The target is a Roadblock/LAMTOR2 domain-containing protein from Methanomicrobiales.

Target sequence: MLPDGVSLGRLQGPLAALATISPRFTGAVRIDGSGGTGFVLVQGGNPYAAVYQATGENLVLNGDEAYRYLLDRPSLDYELIAYTSEETGAARAVSEEIGCLMSGDGAGPAASAGSLSAGCLEHIARQPGVIAVSVFHEGFALQSLGSADFEQVAAVAEDLLRAGTRITGDMDMGDLSQVILETPVGKLIIAPYRDLSVCVLAKPGANLGLIRLSIRGMQDQAP

Starting nanobody, numbered sequentially along the chain: EVQLLESGGGLVQAGDSLRLSCAASGRTSSITEMGWFRQAPGKEREFVAAIILSVDLRYYADSVKGRFTISRDNAKNTVYLQMNSLKPEDTAIYYCAADTSEELGLKMSAGDYDYWGQGTQVTVSS

Co-folded model of the target and the binder:
């Protein structure tokens, strides 16, 4: 039902510690211990779905109630499972089907970015000439729209933003807003967004002004 | 400087339990993470368990999950490794390690840790 993903390890401790050690985590927290079983689904550090059933209990907690209960546990046995953007989409679909989605009031930057990313990324992708748009964290795509695959360049794109930030800082030019690569066959726009990186691939004839305005609109949204 | 002193090793039978202790001294307030490693003859040190102190997050190597438990006593600056259901394969010198970096995370390589104890021998006979 949920995607298999890639295990990052098995941990024991309070669920709140995850925000400290991996504040932009995207994937599943799979809870499987003697006290009960369940999961918490996280996108960009923000939980968006949760299920928990204590051992021997008939009642299954869902959504916000499950998450708050799990957050109050002093220690949980859990496994971190990283998801790609495709796996995140599949996990959201399962969560909708079984009714374990959280309200959105528990949203942090990544849950806001996830809901915002769906709307904001779709808005960017619909701009004339845009081929694809993707949001990355530490080289992993959190969400992608369109027909191009950015995975090969994700880590390099983040390195470009870091280098650009150092250059603009060293030259006292203020905060870096975007890096733009133009070639005869296309344009690639790379921009920071909170803790994330945004990449937009566009046709040679695309209107950079409109694309840049759409990216700036996303950057200006509250987390 | 941080100094680490292990104790509690010994010779036991398969299936027995042992509890190792690691007492930290010196600049203990700078310690962010403590862990246990082990080294069998002819092998490299391998990760066993660790605890991130500020958030009380513990993690284990797959080979010891469910049998070993890491814990701490804040008042004594001491970390423990409770080893249950011991196997001959657990025979090794066990080392306590401490990290003082401000960056938190899962640190399963010996190179992630700045300070080391002298080690304590654990021998499990069949």
């Amino acid at each position: 039902m949920l995607p298999d993903g890639v295990s990052l390890g098995r941990l024991q401790g309070p669920l709140a510690a995850l925000a400290t050690i991996s504040p932009r985590f995207t994937g599943a927290v799979r809870i499987d211990g003697s006290g009960g079983t369940g999961f918490v689904l996280v996108q960009g550090g923000n939980p968006y779905a949760a299920v928990y059933q204590a051992t021997g209990e008939n009642l299954v907690l869902n959504g916000d109630e499950a998450y708050r209960y799990l957050l109050d546990r002093p220690s949980l046995d859990y496994e971190l499972i990283a998801y790609t953007s495709e796996e995140t989409g599949a996990a959201r679909a399962v969560s909708e089907e079984i009714g374990c989605l959280m309200s959105g009031d528990g949203a942090g930057p990544a849950a806001s970015a996830g809901s915002l990313s769906a709307g904001c990324l779709e808005h960017i992708a619909r701009q004339p000439g845009v081929i694809a748009v993707s949001v990355f964290h530490e080289g992993f795509a959190l969400q992608s729209l369109g027909s191009a695959d950015f995975e090969q360049v994700a880590a390099v794109a983040e390195d470009l933003l870091r280098a650009g930030t150092r250059i603009t800082g060293d030259m006292d030019m203020g905060d870096l807003s975007q890096v733009i690569l133009e070639t005869p066959v296309g344009k690639l726009i790379i921009a920071p967004y909170r803790d994330l990186s945004v990449c937009v691939l566009a046709k040679p004839g695309a209107n950079l002004g409109l694309i840049r305005l759409s990216i700036r609109g996303m950057q200006d949204q509250a987390p | 400087e941080v100094q680490l002193l292990e104790s509690g090793g010994g010779l036991v039978q398969a299936g027995d339990s042992l509890r190792l202790s690691c007492a930290a001294s010196g600049r203990t307030s700078s310690i962010t993470e403590m862990g246990w490693f082990r080294q069998a003859p002819g092998k490299e040190r391998e990760f066993v368990a660790a605890i991130i102190l500020s958030v009380d997050l513990r993690y284990y190597a797959d080979s010891v999950k469910g049998r070993f438990t890491i814990s701490r006593d804040n008042a004594k600056n001491t970390v423990y490794l409770q080893m249950n259901s011991l196997k001959p394969e657990d025979t090794a010198i066990y080392y306590c390690a401490a990290d003082t970096s401000e960056e938190l995370g899962l640190k399963m390589s010996a190179g992630d840790y700045d300070y080391w104890g002298q080690g304590t021998q654990v021998t499990v006979s069949s």

The structures and binding effects described here are computed rather than measured, and may be mistaken.

## Mutant 1: positions 58, 104 and 106

The nanobody changes from R to V at position 58, L to M at 104 and L to Q at 106. By the model, it is far less likely to bind than the starting baseline, and no reliable pose emerges. In the baseline, R58 in CDR2 forms a backbone-to-backbone hydrogen bond with target Q12. In CDR3, L104 grazes target T20 and I21, while L106 rests on I21. A polar amide may suit that hydrophobic contact poorly, but the three effects cannot be separated.

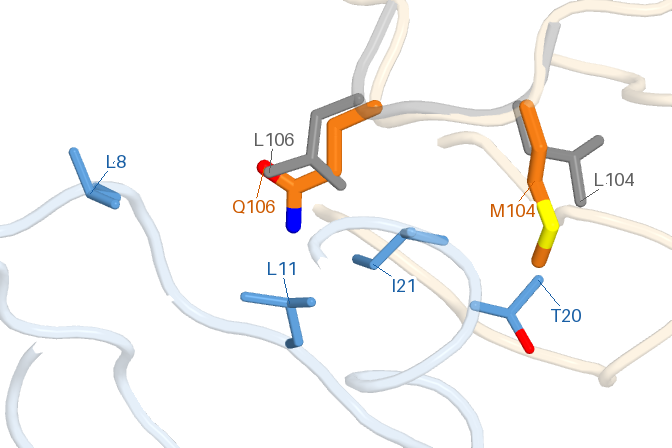
L to M at 104 and L to Q at 106, overlaid on the earlier pose near target L8, L11, T20 and I21, with old side chains gray, new ones orange and target residues blue. The close-ups each come from a single predicted structure, whose polar contacts are dashed; the text goes by what most predictions agree on, which may be fewer bonds.

## Mutant 2: positions 58, 100 and 104

R to K at position 58, T to R at 100 and L to I at 104 are predicted to be tolerated, with little net change. K58 keeps the hydrogen bond to target Q12, as suits a bond between backbones, although it no longer packs against that residue. I104 leans on target T20, and neither residue at 100 makes a lasting contact. The starting design remains the baseline.

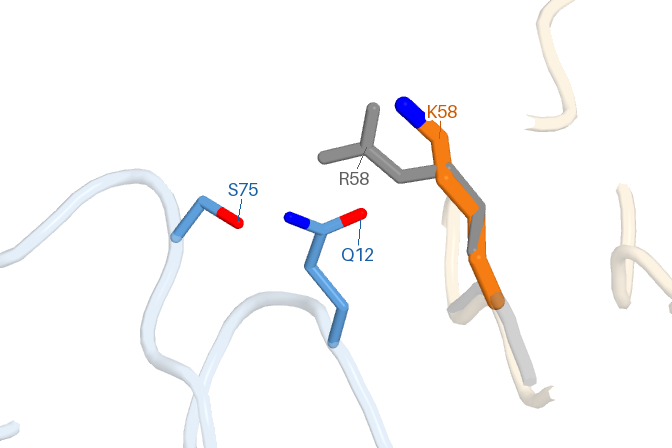
R to K at 58, with target Q12 and S75.

## Mutant 3: positions 55, 58 and 59

CDR2 takes V to M at position 55, R to K at 58 and Y to K at 59. The modelled interaction gets stronger, and this mutant becomes the baseline. Each new residue keeps its predecessor's partners: M55 lies on target A17 and T20, K58 on Q12 and K59 on L11.

The differences appear elsewhere. Binder D62 gains a salt bridge to target R10, L104 settles on target T20 and L106 reaches target L80, while binder Y60 loses a hydrogen bond to Q12. A small reseating of the interface may explain the gain, which cannot be assigned to one mutation.

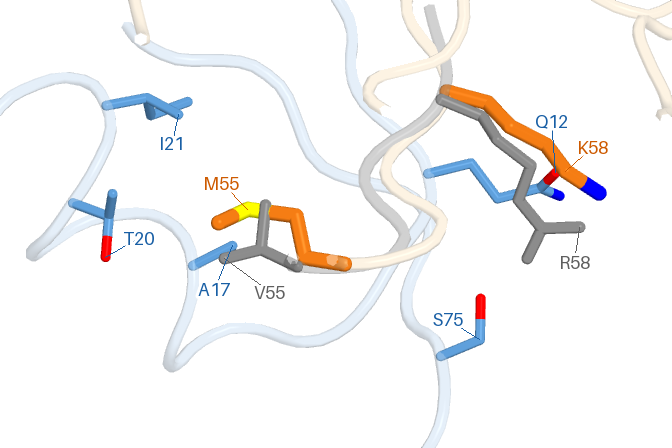
V to M at 55 and R to K at 58, with target Q12, A17, T20, I21 and S75.

## Mutant 4: positions 57, 104 and 106

Combining L to M at position 57, L to V at 104 and L to F at 106 is predicted to be severely damaging, so the baseline stands. The model cannot place this mutant with confidence. Previously, binder L57 covers target G13, A17 and I21, L104 meets T20, and L106 fits against target L8, L11, I21 and L80. All three replacements are hydrophobic, which suggests that shape matters here as well as nonpolar character.

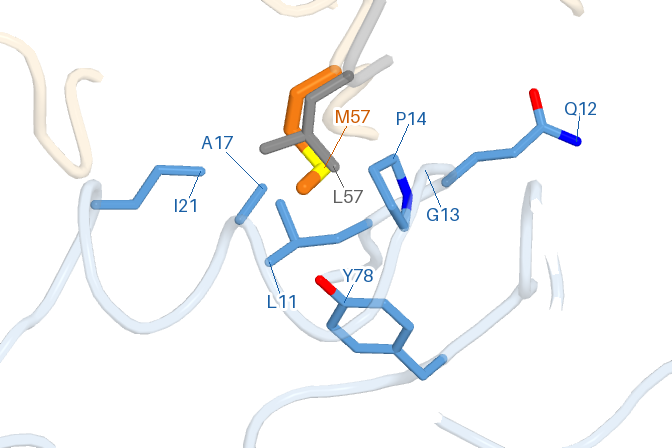
L to M at 57, with target L11, Q12, G13, P14, A17, I21 and Y78.

## Mutant 5: positions 104, 105 and 106

With L to I at position 104, G to K at 105 and L to G at 106, the modelled interaction gets much weaker. No dependable pose remains, and the baseline is kept. Glycine removes the side chain that bridges the target's leucines and I21, making it a plausible cause. I104 has already appeared in a tolerated mutant, and binder G105 only brushes target I21, though neither mutation can be ruled out.

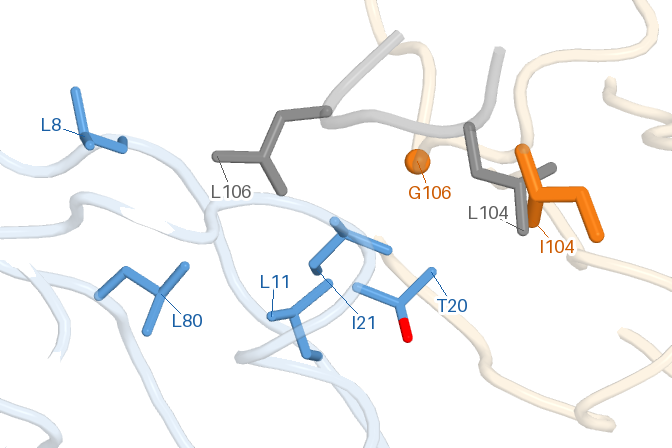
L to G at 106 and L to I at 104, overlaid on the earlier pose near target L8, L11, T20, I21 and L80.

## Mutant 6: positions 52, 55 and 108

This mutant carries I to L at position 52, M to Y at 55 and M to N at 108. It is much less likely to bind, by the model, and is set aside. In the baseline, binder I52 skims target I21, M55 sits on A17 and T20, and M108 lies over G9. A rigid ring at 55 might crowd the target helix, and asparagine at 108 offers less nonpolar surface, but without a credible pose these remain guesses.

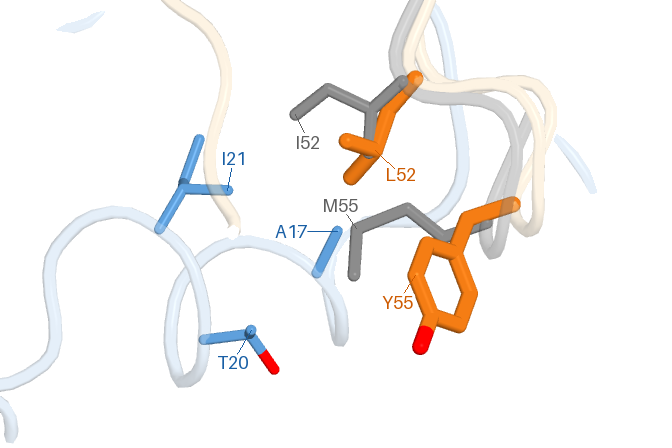
M to Y at 55 and I to L at 52, overlaid on the earlier pose near target A17, T20 and I21.

## Mutant 7: position 108

A single mutation in CDR3, M to Y at position 108, is predicted to be advantageous and joins the baseline. Where methionine lies over target G9, tyrosine packs against target L8 and hydrogen-bonds to its backbone. A strand can expose backbone polar groups beside nonpolar side chains, and tyrosine, with a ring and a hydroxyl, is equipped for both. That pairing probably accounts for the gain.

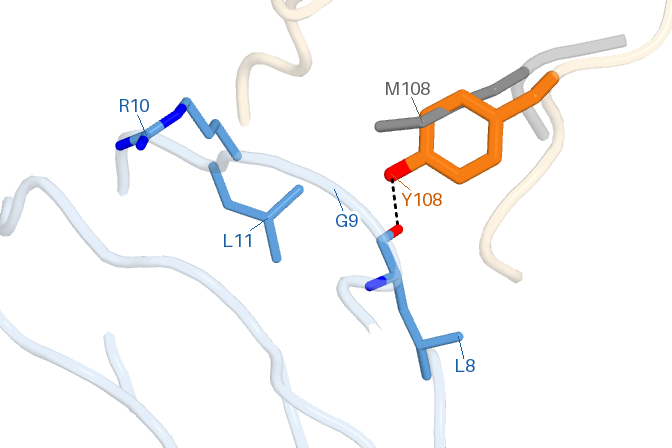
M to Y at 108, with target L8, G9, R10 and L11.

## Mutant 8: positions 55, 56 and 105

The mutations are M to H at position 55, D to T at 56 and G to F at 105. The modelled interaction weakens sharply, leaving the baseline unchanged and the mutant without a trustworthy pose. Of the original residues, only M55 packs firmly, on target A17 and T20. D56 just skirts target Q12, G13 and P14, and G105 skirts I21. A polar ring may fit badly at 55, although the other mutations could also disturb their loops.

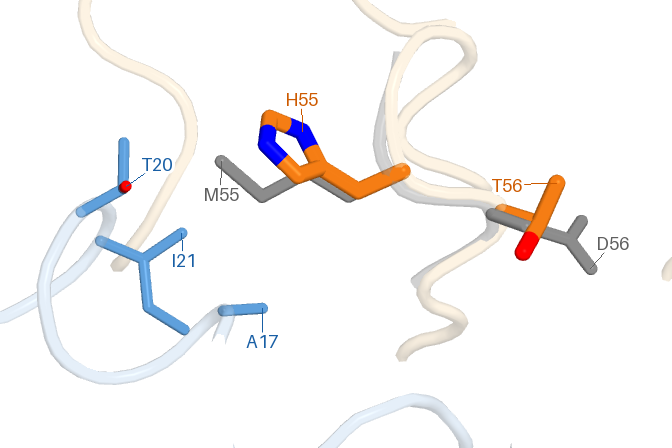
M to H at 55 and D to T at 56, overlaid on the earlier pose near target A17, T20 and I21.

## Mutant 9: positions 104, 106 and 108

L to M at position 104, L to H at 106 and Y to E at 108 make the nanobody far less likely to bind, by the model. Its placement becomes uncertain, and the baseline holds. The mutations replace the CDR3 residues that meet target T20, L11, I21 and L8. Histidine and glutamate bring polar or charged groups to a largely nonpolar surface, a likely mismatch.

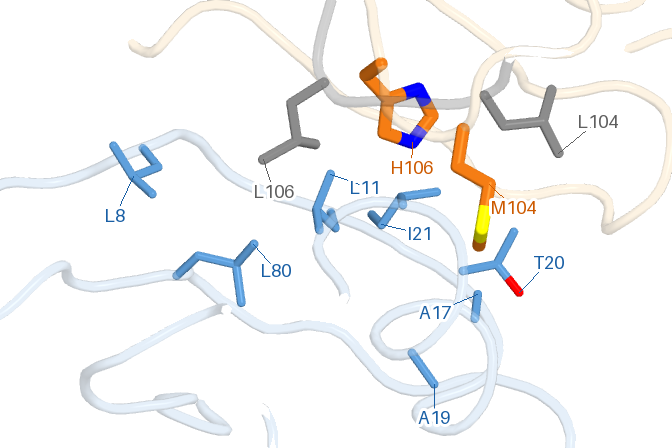
L to H at 106 and L to M at 104, overlaid on the earlier pose near target L8, L11, A17, A19, T20, I21 and L80.

## Mutant 10: position 59

K to Y at position 59 restores the starting residue and is predicted to be tolerated, with no clear gain or loss. Either side chain rests on target L11, presumably through the lysine's carbon chain or the tyrosine's ring. The salt bridge from binder D62 to target R10 disappears, as does the packing of Y108 on target L8, so neither seems essential here. The baseline keeps K59.

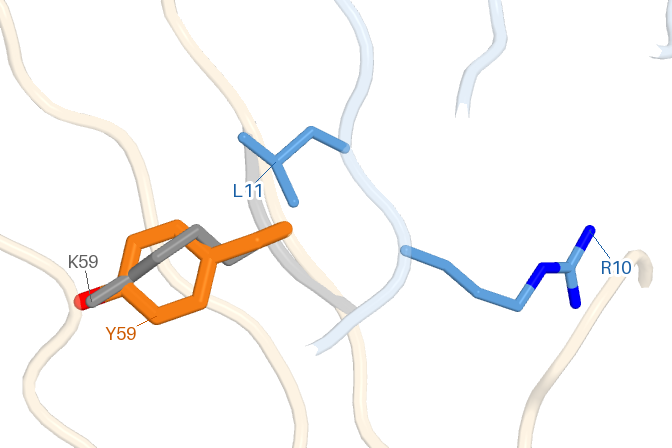
K to Y at 59, with target R10 and L11.

## Mutant 11: position 108

When Y changes to I at position 108, the modelled interaction gets weaker. Isoleucine hardly reaches target L8, and its side chain cannot form a hydrogen bond. Binder L106 also loses contact with target L11. Since tyrosine outperforms both methionine and isoleucine, this site appears to reward more than hydrophobicity. Y108 stays in the baseline.

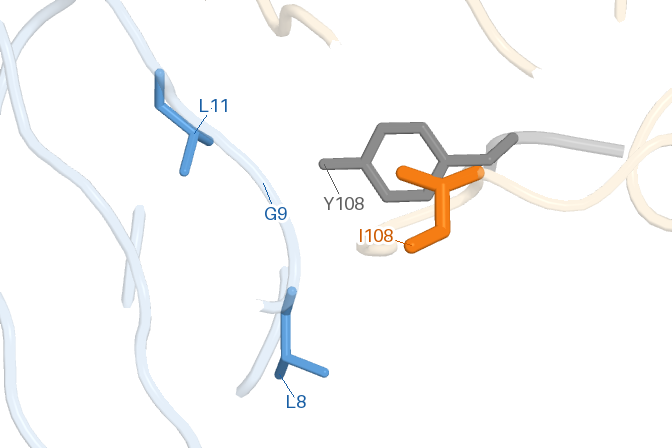
Y to I at 108, with target L8, G9 and L11.

## Mutant 12: positions 55, 105 and 112

M to L at position 55, G to R at 105 and D to E at 112 give a nanobody that is more likely to bind, by the model. All three enter the baseline. L55 keeps the packing on target A17 and T20, R105 touches I21 as lightly as glycine does, and position 112 still has no persistent target contact. Leucine, being less flexible than methionine, may cost less to fix in place, but the contacts do not reveal which mutation helps.

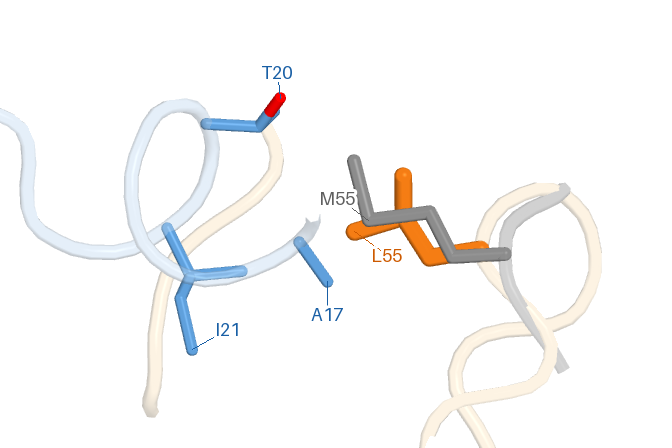
M to L at 55, with target A17, T20 and I21.

## Mutant 13: positions 104, 105 and 108

Together, L to F at position 104, R to Y at 105 and Y to M at 108 are predicted to be highly damaging, and the baseline is retained. No convincing pose is found. The mutant gives up the tyrosine that bonds to target L8, already seen to be preferable to methionine. It also puts two rings where L104 meets target T20 and R105 grazes I21, possibly crowding the helix.

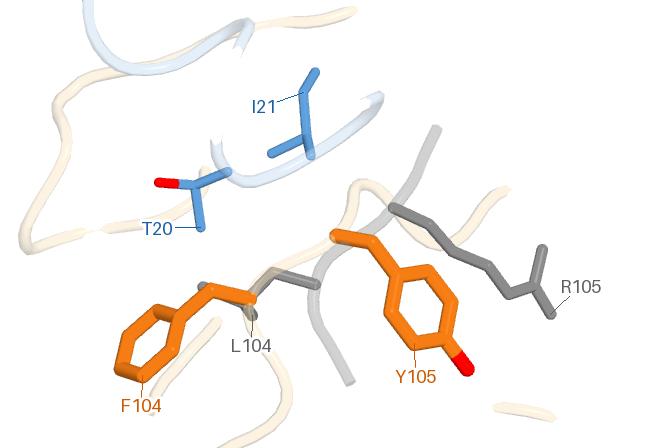
L to F at 104 and R to Y at 105, with target T20 and I21.

## Mutant 14: position 59

Changing K to R at position 59 weakens the modelled interaction, so lysine stays. Arginine keeps both the positive charge and the packing on target L11, and the contacts leave the decline unexplained. Bulk alone is an unlikely reason, since tyrosine is tolerated here.

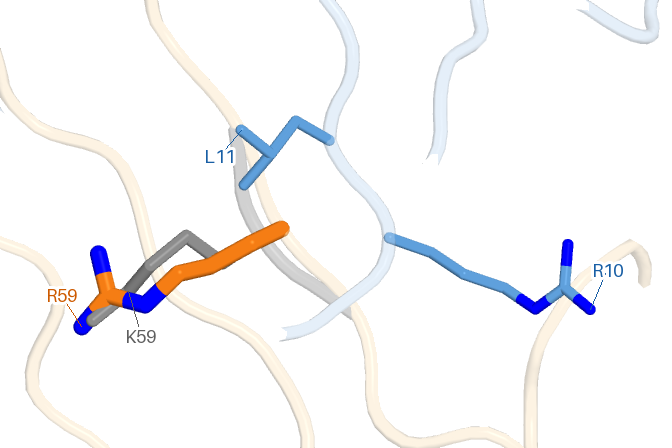
K to R at 59, with the old binder overlaid on the new pose beside target R10 and L11.

## Mutant 15: position 106

L to W at position 106 leaves the nanobody much less likely to bind, by the model, and is not carried forward. Tryptophan still contacts target L11 and I21. However, binder Y60 loses a backbone-to-backbone hydrogen bond with target R10, Y108 stops packing on target L8, and D62 no longer sits near the like-charged target E79. The large indole seems to keep its local partners by displacing the rest of the interface.

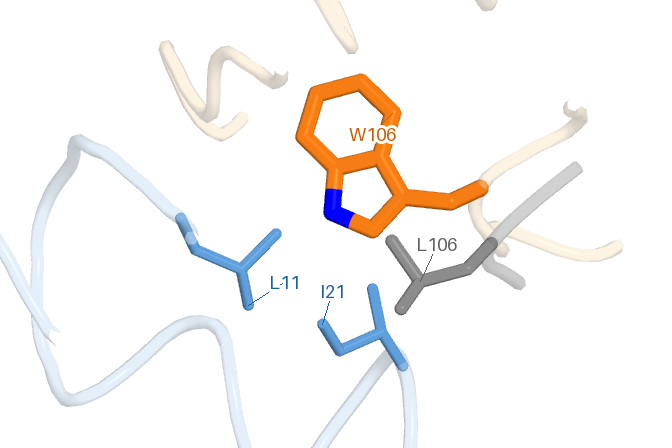
L to W at 106, with the old binder overlaid on the new pose beside target L11 and I21.

## Mutant 16: positions 55, 100 and 105

With L to I at position 55, T to R at 100 and R to G at 105, the modelled interaction becomes far weaker, and the baseline stands. I55 holds target A17 but loses T20. Position 100 still makes no steady contact, and 105 still only brushes target I21. Poorer coverage of the helix may contribute, but R105 could also matter indirectly, and the mutations are not tested separately.

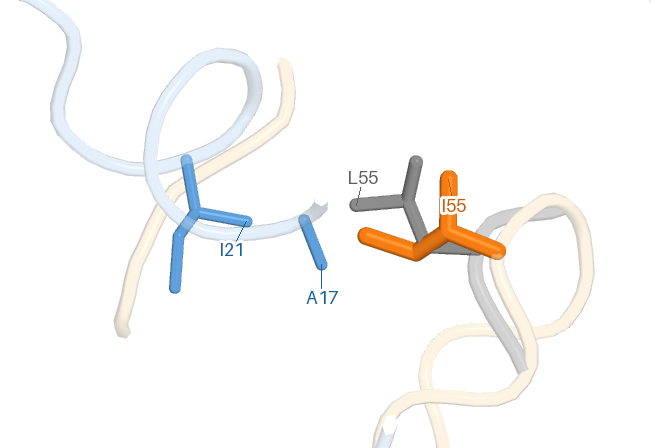
L to I at 55, with the old binder overlaid on the new pose beside target A17 and I21.

## What the target asks of a binder

Mutant 12 is the best design overall, with a confidently modelled interface, and is predicted to be far more likely to bind than the start. It carries V to L at position 55, R to K at 58, Y to K at 59, G to R at 105, M to Y at 108 and D to E at 112.

Final sequence: EVQLLESGGGLVQAGDSLRLSCAASGRTSSITEMGWFRQAPGKEREFVAAIILSLDLKKYADSVKGRFTISRDNAKNTVYLQMNSLKPEDTAIYYCAADTSEELRLKYSAGEYDYWGQGTQVTVSS

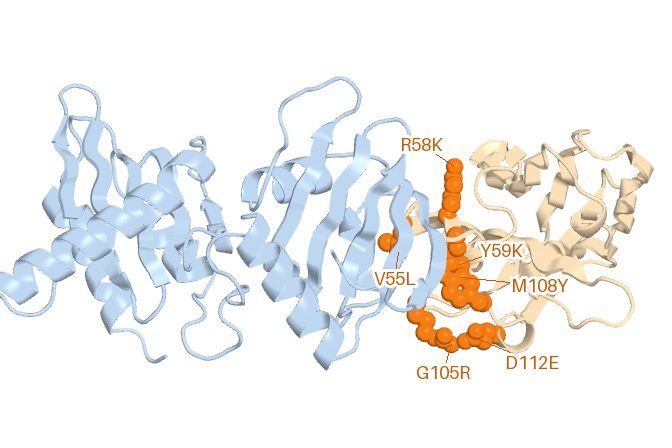
The final complex, with the target pale blue, the binder pale orange and side chains that differ from the start as orange spheres.

The predictions favor aliphatic side chains against the target helix. Binder L55 covers target A17 and T20, L57 covers G13, A17 and I21, and L104 meets T20. Binder L106 spans target I21 and L11, and every mutant that replaces it fares much worse, although only tryptophan is tested alone.

Along the target strand, the model favors backbone hydrogen bonds supported by packing. Binder K58 and Y60 pair with the backbones of target Q12 and R10, while Y108 both bonds to and packs on target L8. Lysine or tyrosine at 59 serves against target L11. Binder D62 forms a salt bridge with target R10, although D62 also lies near target E79 and binder K65 rests on R10, both like-charge pairings.

The predictions argue most directly against tryptophan at 106, isoleucine at 108 and arginine at 59. On the weaker evidence of combined mutations, they also discourage rings at 55, 104 or 105, polar residues or glycine at 106, and asparagine or glutamate at 108.